A nanobody against a DUF2007 domain

The surface this nanobody covers combines a stretch of helix with neighboring loops, and it mixes acidic side chains with hydrophobic ones. It belongs to a DUF2007 domain-containing protein from Bacteroidota. Every structure and outcome here is a model's prediction, not a lab result.

Target sequence: MEKSDLRLLISIDDRVIAGDIQSLLEESEIYTILSSDNPASSVLGTYGFNSTESIDVMINEDDYKRAVEILSDSPYNELVSNV

Starting nanobody: QVQLQESGGGLVAAGGSLRLSCAASGNISGIIIMGWYRQAPGKERELVASIGSFGGTYYADSVKGRFTISRDNAKNTVYLAMASLKPEDTAVYYCAALTIRGLLSPSRRRGEMDYWGQGTQVTVSS

Numbering runs sequentially along each chain, without an antibody numbering scheme. Substitutions are always in the nanobody and are made on the template, the best design so far.

At the start, CDR1 rests Ile32 and Ile33 on the target's Val16, Ile17 and Tyr76. The CDR2 backbone, from 53 to 56, hydrogen bonds to the target's Asp20, while Phe54 lies against its Leu24, Pro75 and Tyr76. CDR3 adds further packing and a salt bridge from Arg110 to the target's Asp13.

For binding to the target, changing isoleucine 33 to tyrosine and arginine 101 to valine is predicted to be detrimental. The model cannot place this design with confidence. Ile33 sits against the target's Val16 and Ile17, where a ring may be too bulky, though the loss of Arg101 near the acidic Glu78 could also matter.

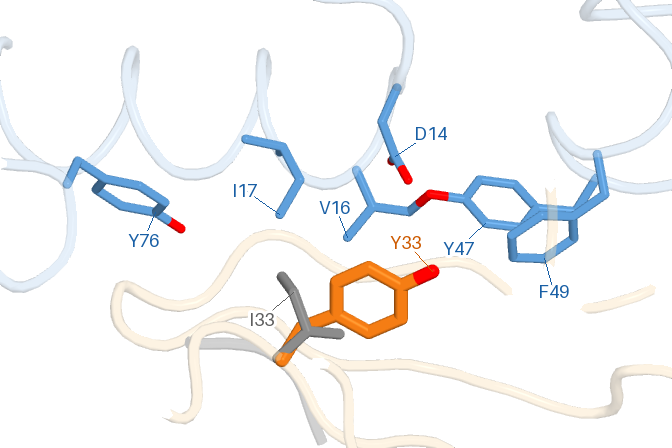
Isoleucine 33 to tyrosine near the target's Val16 and Ile17, with the old side chain gray, the new one orange and target residues blue. Throughout, dashed lines are the polar contacts of just the one model drawn; the description keeps to bonds found in a majority of the models.

The next design changes isoleucine 33 to glutamate, serine 50 to histidine and arginine 110 to histidine, and the predicted verdict is neutral. Glu33 keeps the old packing but brings negative charge near the target's Asp14, while His50 only grazes Val16. His110 trades the salt bridge for a hydrogen bond to the backbone of the target's Asp13. Extra packing by Ile32 and Leu104 may compensate.

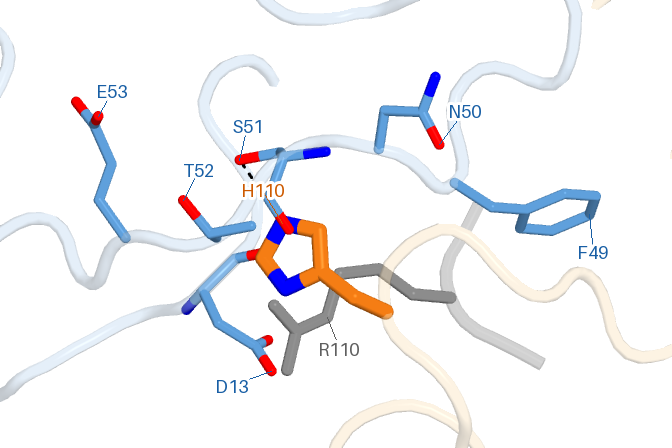
Arginine 110 to histidine, with the target's Asp13, Asn50 and Ser51.

Glycine 55 to leucine with arginine 110 to serine yields a binder predicted to match the template. Leu55 still bonds to the target's Asp20 through its backbone, which needs no particular side chain. Ser110 reaches the backbone of the target's Asp13, and the salt bridge again seems dispensable.

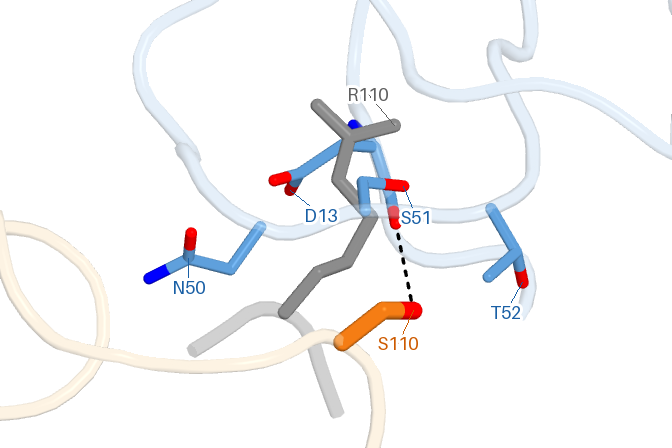
Arginine 110 to serine near the target's Asp13, with the old binder laid onto the new pose.

For predicted binding, serine 50 to phenylalanine, glycine 52 to aspartate and leucine 104 to methionine are together highly detrimental. No reliable pose emerges. Gly52 lies just beside the target's Asp20, so aspartate plausibly adds both crowding and charge repulsion, though the other substitutions may contribute.

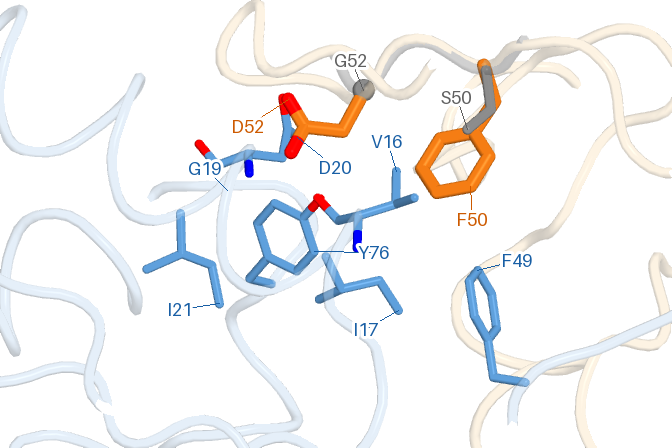
Serine 50 to phenylalanine and glycine 52 to aspartate, laid onto the earlier pose near the target's Val16 and Asp20.

With glycine 55 to serine, leucine 104 to methionine and glycine 111 to phenylalanine, the computed verdict is neutral. Ser55 preserves the backbone bond, Phe111 finds no lasting partner, and Arg110 loses its salt bridge. Met104 covers the target's Leu79 as well as Glu78, and its tolerance here points to positions 50 and 52 as the previous design's trouble.

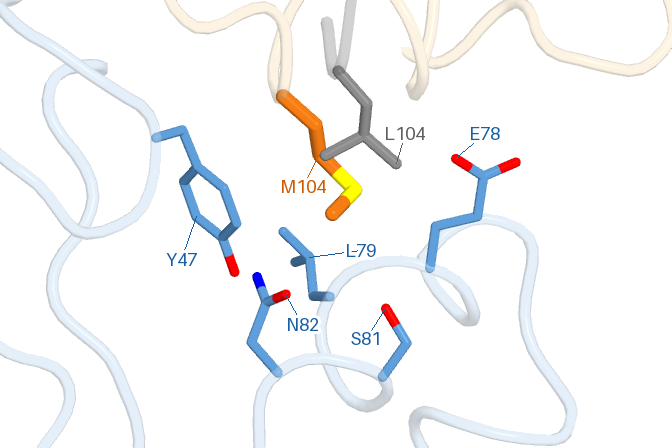
Leucine 104 to methionine, with the target's Glu78 and Leu79.

Changing isoleucine 33 to phenylalanine, phenylalanine 54 to leucine and isoleucine 100 to leucine yields a looser predicted binder. Its placement is uncertain. All three original residues pack on hydrophobic parts of the target, so the swaps may keep the chemistry while spoiling the fit.

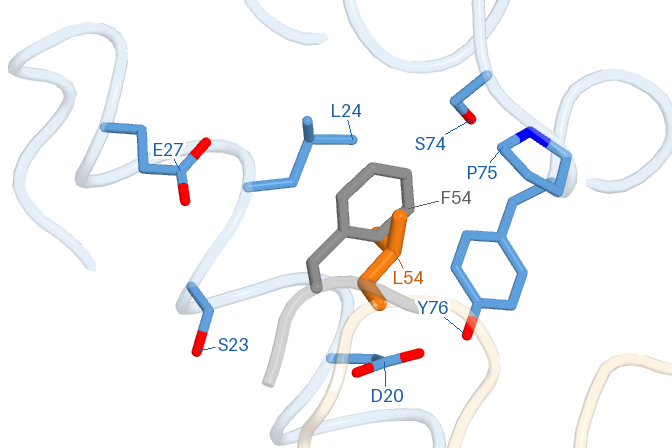
Phenylalanine 54 to leucine, with the target's Leu24, Pro75 and Tyr76.

For binding to the target, glycine 56 to histidine with glycine 111 to glutamate is predicted to be beneficial, and this becomes the template. His56 keeps glycine's backbone bond and lays a ring over the target's Val16, Gly19 and Asp20. Ile32 gains packing on the target's Ile17 and Pro75, while Arg110 lets go of Asp13. Glu111 has no stable contact, so histidine is the likelier contributor, though it is not tested alone.

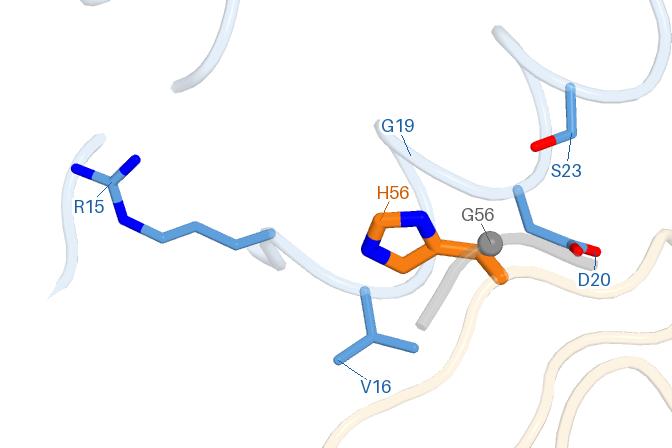
Glycine 56 to histidine, with the target's Val16, Gly19 and Asp20.

Next come serine 50 to arginine, glycine 52 to valine and histidine 56 to tyrosine, and the predicted verdict is a large loss. The model settles on no trustworthy pose. Larger side chains at all three positions may crowd CDR2 against the target's Val16 and Asp20.

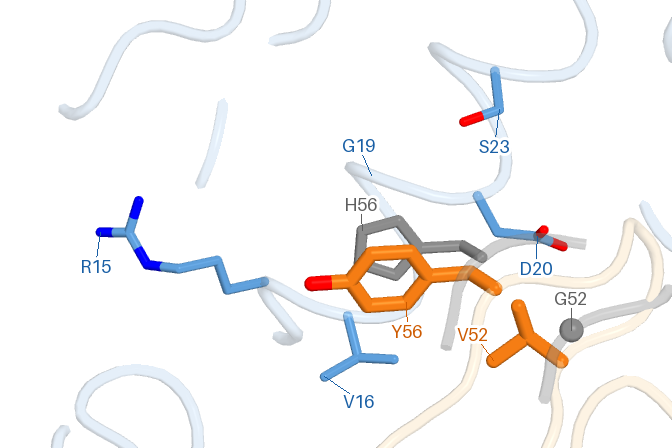
Histidine 56 to tyrosine and glycine 52 to valine, with the target's Val16, Gly19 and Asp20.

Serine 29 to glutamine, glycine 52 to glutamate and leucine 98 to alanine yield a much looser predicted binder. Again the pose is unresolved. Ser29 and Leu98 only brush the target's Pro75 and Ile17, and suspicion falls on position 52, where another acid would sit beside Asp20.

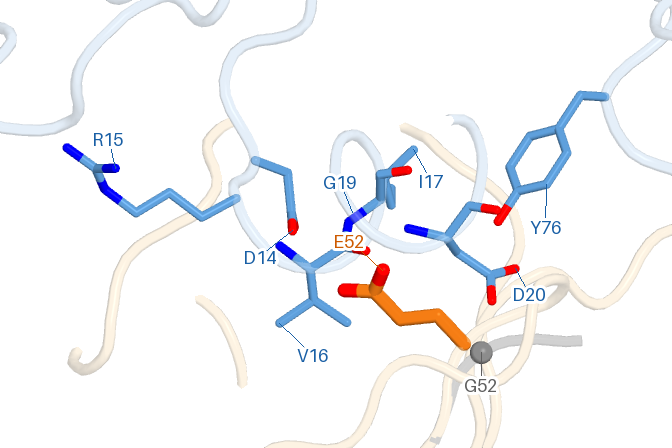
Glycine 52 to glutamate, laid onto the earlier pose near the target's Asp20.

For predicted binding, isoleucine 33 to leucine, arginine 108 to tyrosine and arginine 110 to glycine are beneficial, and all three enter the template. Tyr108 hydrogen bonds to the target's Asp14, which arginine only skimmed. Leu33 holds the target's Ile17, though not Val16 in this pose. Gly110 gives up only faint contacts. The new bond is a plausible reason, but the credit cannot be divided.

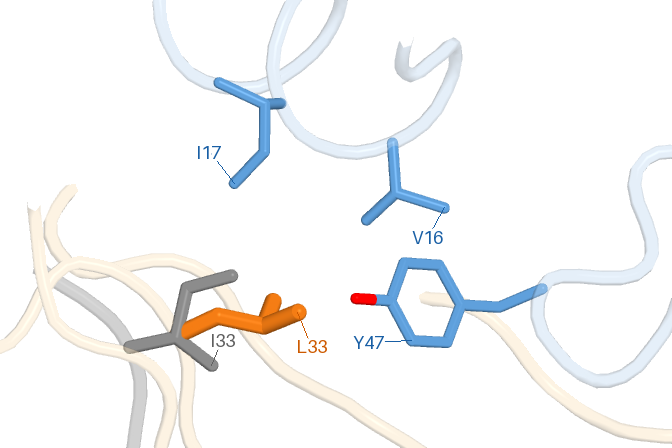
Isoleucine 33 to leucine, with the target's Val16 and Ile17.

For glycine 52 to tyrosine with phenylalanine 54 to tyrosine, the computed verdict is a large loss. Tyr52 packs on the target's Val16, Ile17 and Asp20, while Tyr54 loses the template's contacts with Ser23 and Ser74. Added contact need not help: a side chain at 52 may keep the loop from seating properly.

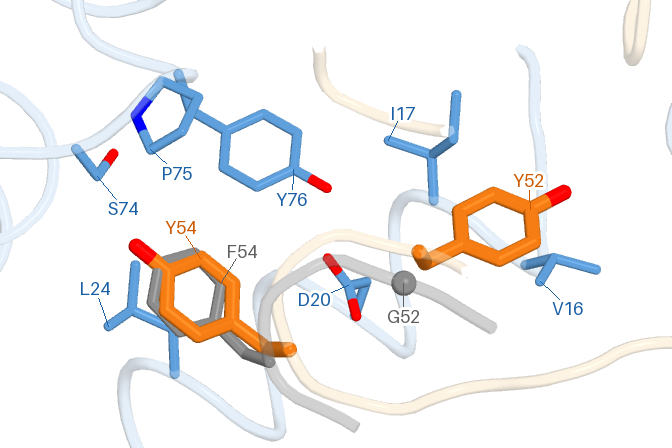
Phenylalanine 54 to tyrosine and glycine 52 to tyrosine, with the target's Val16, Asp20 and Tyr76.

Serine 53 to asparagine, phenylalanine 54 to methionine and arginine 101 to histidine yield a looser predicted binder. Met54 reaches the target's Glu27 but leaves Ser74, Pro75 and Tyr76. Asn53 keeps its backbone bond to Asp20, while Gly55 loses its own, and Ile100 comes off the target's Tyr76. New hydrogen bonds from His101 and His56 apparently cannot repay the lost packing.

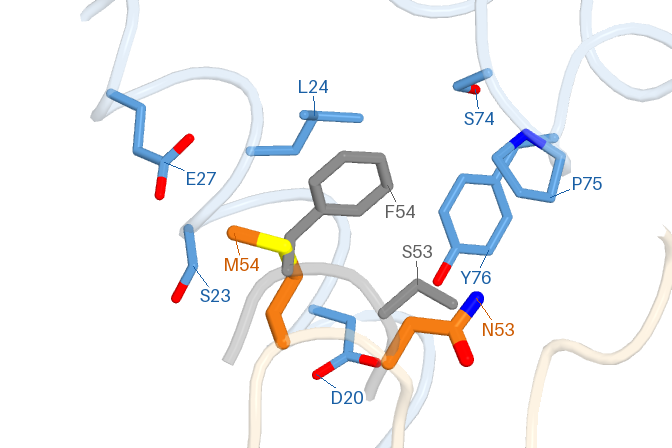
Phenylalanine 54 to methionine and serine 53 to asparagine, with the target's Asp20, Glu27 and Tyr76.

For binding to the target, serine 53 to alanine, tyrosine 58 to serine and glycine 110 to alanine are predicted to be beneficial, and they are carried forward. Ala53 retains the backbone bond to the target's Asp20. Ser58 gives up tyrosine's packing on the target's Tyr47, and Ala110 just brushes Asp13 and Asp14. These contacts do not explain the gain.

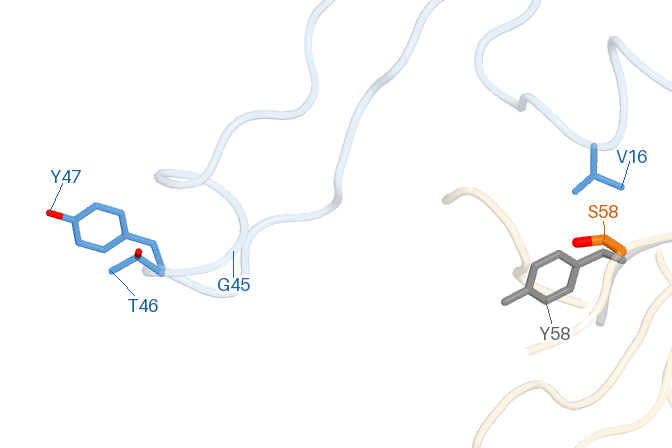
Tyrosine 58 to serine, with the target's Val16 and Tyr47.

Taking isoleucine 32 to methionine, arginine 109 to isoleucine and alanine 110 to phenylalanine, the predicted verdict is a large loss. No dependable pose is found. Ile32 bridges the target's Ile17, Pro75 and Tyr76, which flexible methionine may do less well. Two larger hydrophobic groups, or at least more hydrophobic ones, also arrive beside polar target loops.

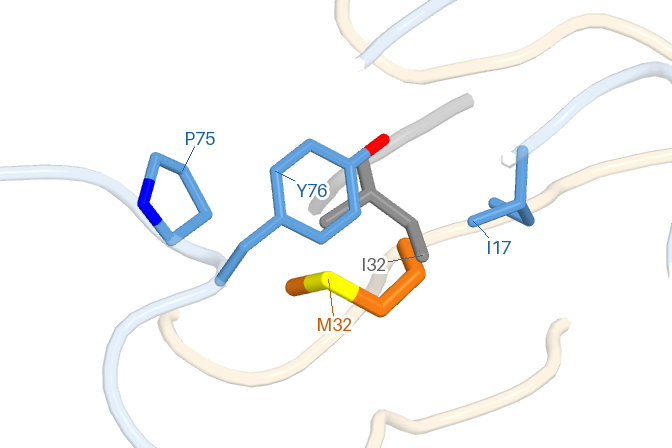
Isoleucine 32 to methionine, with the target's Ile17, Pro75 and Tyr76.

Phenylalanine 54 to isoleucine with tyrosine 108 to phenylalanine yields a looser predicted binder. The pose shifts, and of the ring's broad footprint on the target, Ile54 keeps only Asp20 and Pro75. Phe108, lacking a hydroxyl, loses the bond to the target's Asp14 and rests on Asp13. Either loss could account for the result.

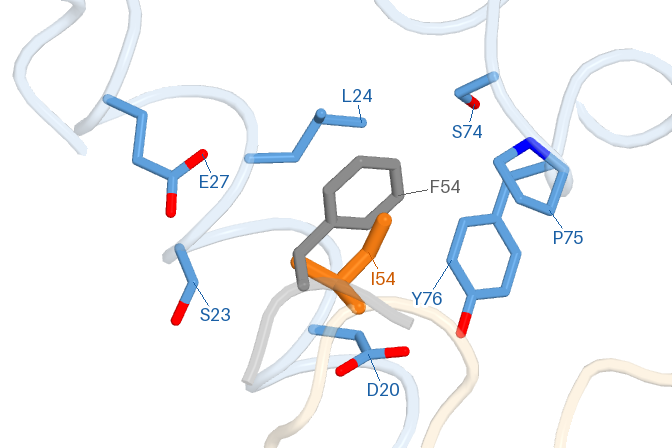
Phenylalanine 54 to isoleucine, with the target's Asp20, Leu24, Pro75 and Tyr76.

For predicted binding, leucine 98 to proline with glutamate 111 to leucine is highly detrimental. The model has no confident placement. In the template, Leu98 packs on the target's Ile17 and the Glu111 backbone bonds to Asp14. Proline may both remove that packing and distort the base of CDR3.

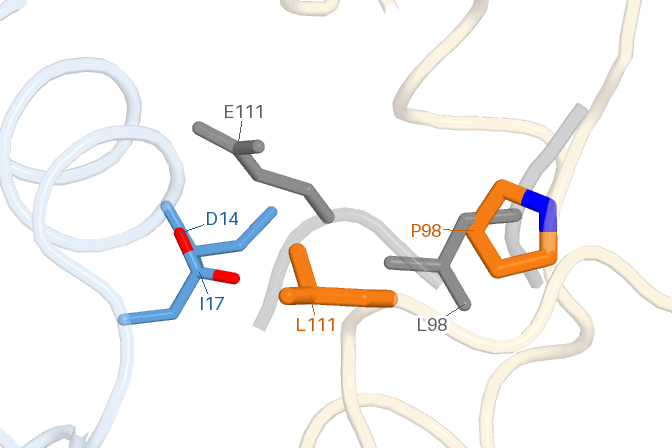
Glutamate 111 to leucine and leucine 98 to proline, laid onto the earlier pose near the target's Asp14 and Ile17.

With isoleucine 31 to tyrosine and serine 50 to methionine, the computed verdict is a large loss. Neither new side chain holds a steady contact, and the pose shifts. Ile32 and Leu103 leave the target's Ile17, while Ile100 moves onto it and Leu104 finds Asp13 and Asn82. The effect may be indirect, through loop shape.

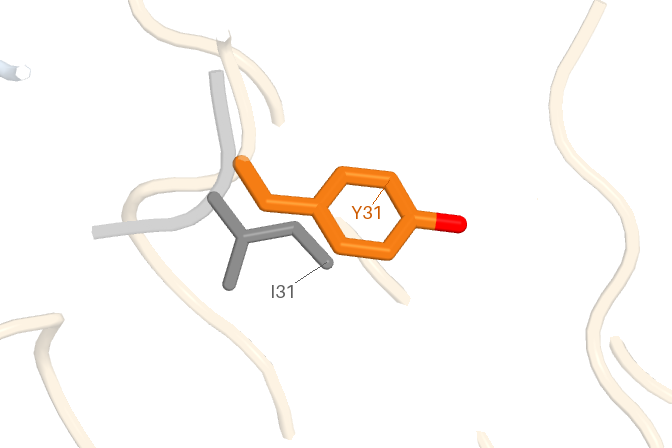
Isoleucine 31 to tyrosine, with no target residue close enough to draw.

The best design is therefore the template with Leu33, Ala53, His56, Ser58, Tyr108, Ala110 and Glu111. It is predicted to bind far better than the start, with a moderately confident interface.

Final nanobody: QVQLQESGGGLVAAGGSLRLSCAASGNISGIILMGWYRQAPGKERELVASIGAFGHTSYADSVKGRFTISRDNAKNTVYLAMASLKPEDTAVYYCAALTIRGLLSPSYRAEEMDYWGQGTQVTVSS

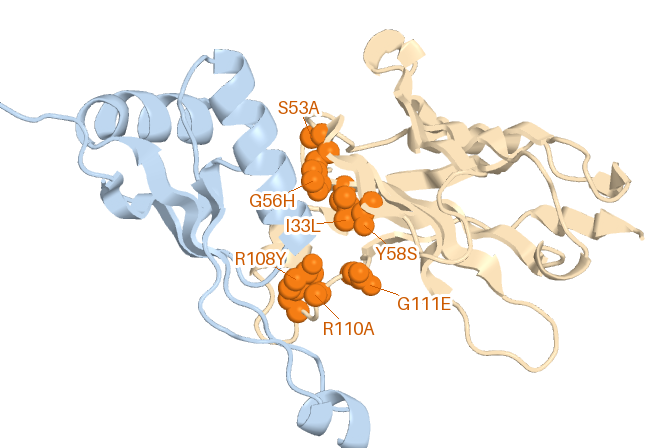
The final complex, with the target pale blue, the nanobody pale orange and side chains that differ from the start as orange spheres.

The predictions favor a binder that meets the target's Asp20 with the backbone of positions 53 to 56, with histidine at 56 lying along the helix. They favor phenylalanine at 54, spanning the target's Leu24, Pro75 and Tyr76, and glycine at 52. Every design replacing either fares worse, although always alongside other substitutions.

They also favor aliphatic side chains at 32, 33, 98, 100, 103 and 104, covering the target's Val16, Ile17, Tyr76, Glu78 and Leu79, and a hydrogen-bonding tyrosine at 108 for its Asp14. Position 55 is permissive, and 110 can be small, since the salt bridge to the target's Asp13 appears unnecessary. The models argue against aromatic rings at 33, proline at 98 and most large side chains at 50, where only histidine is tolerated among the replacements tried.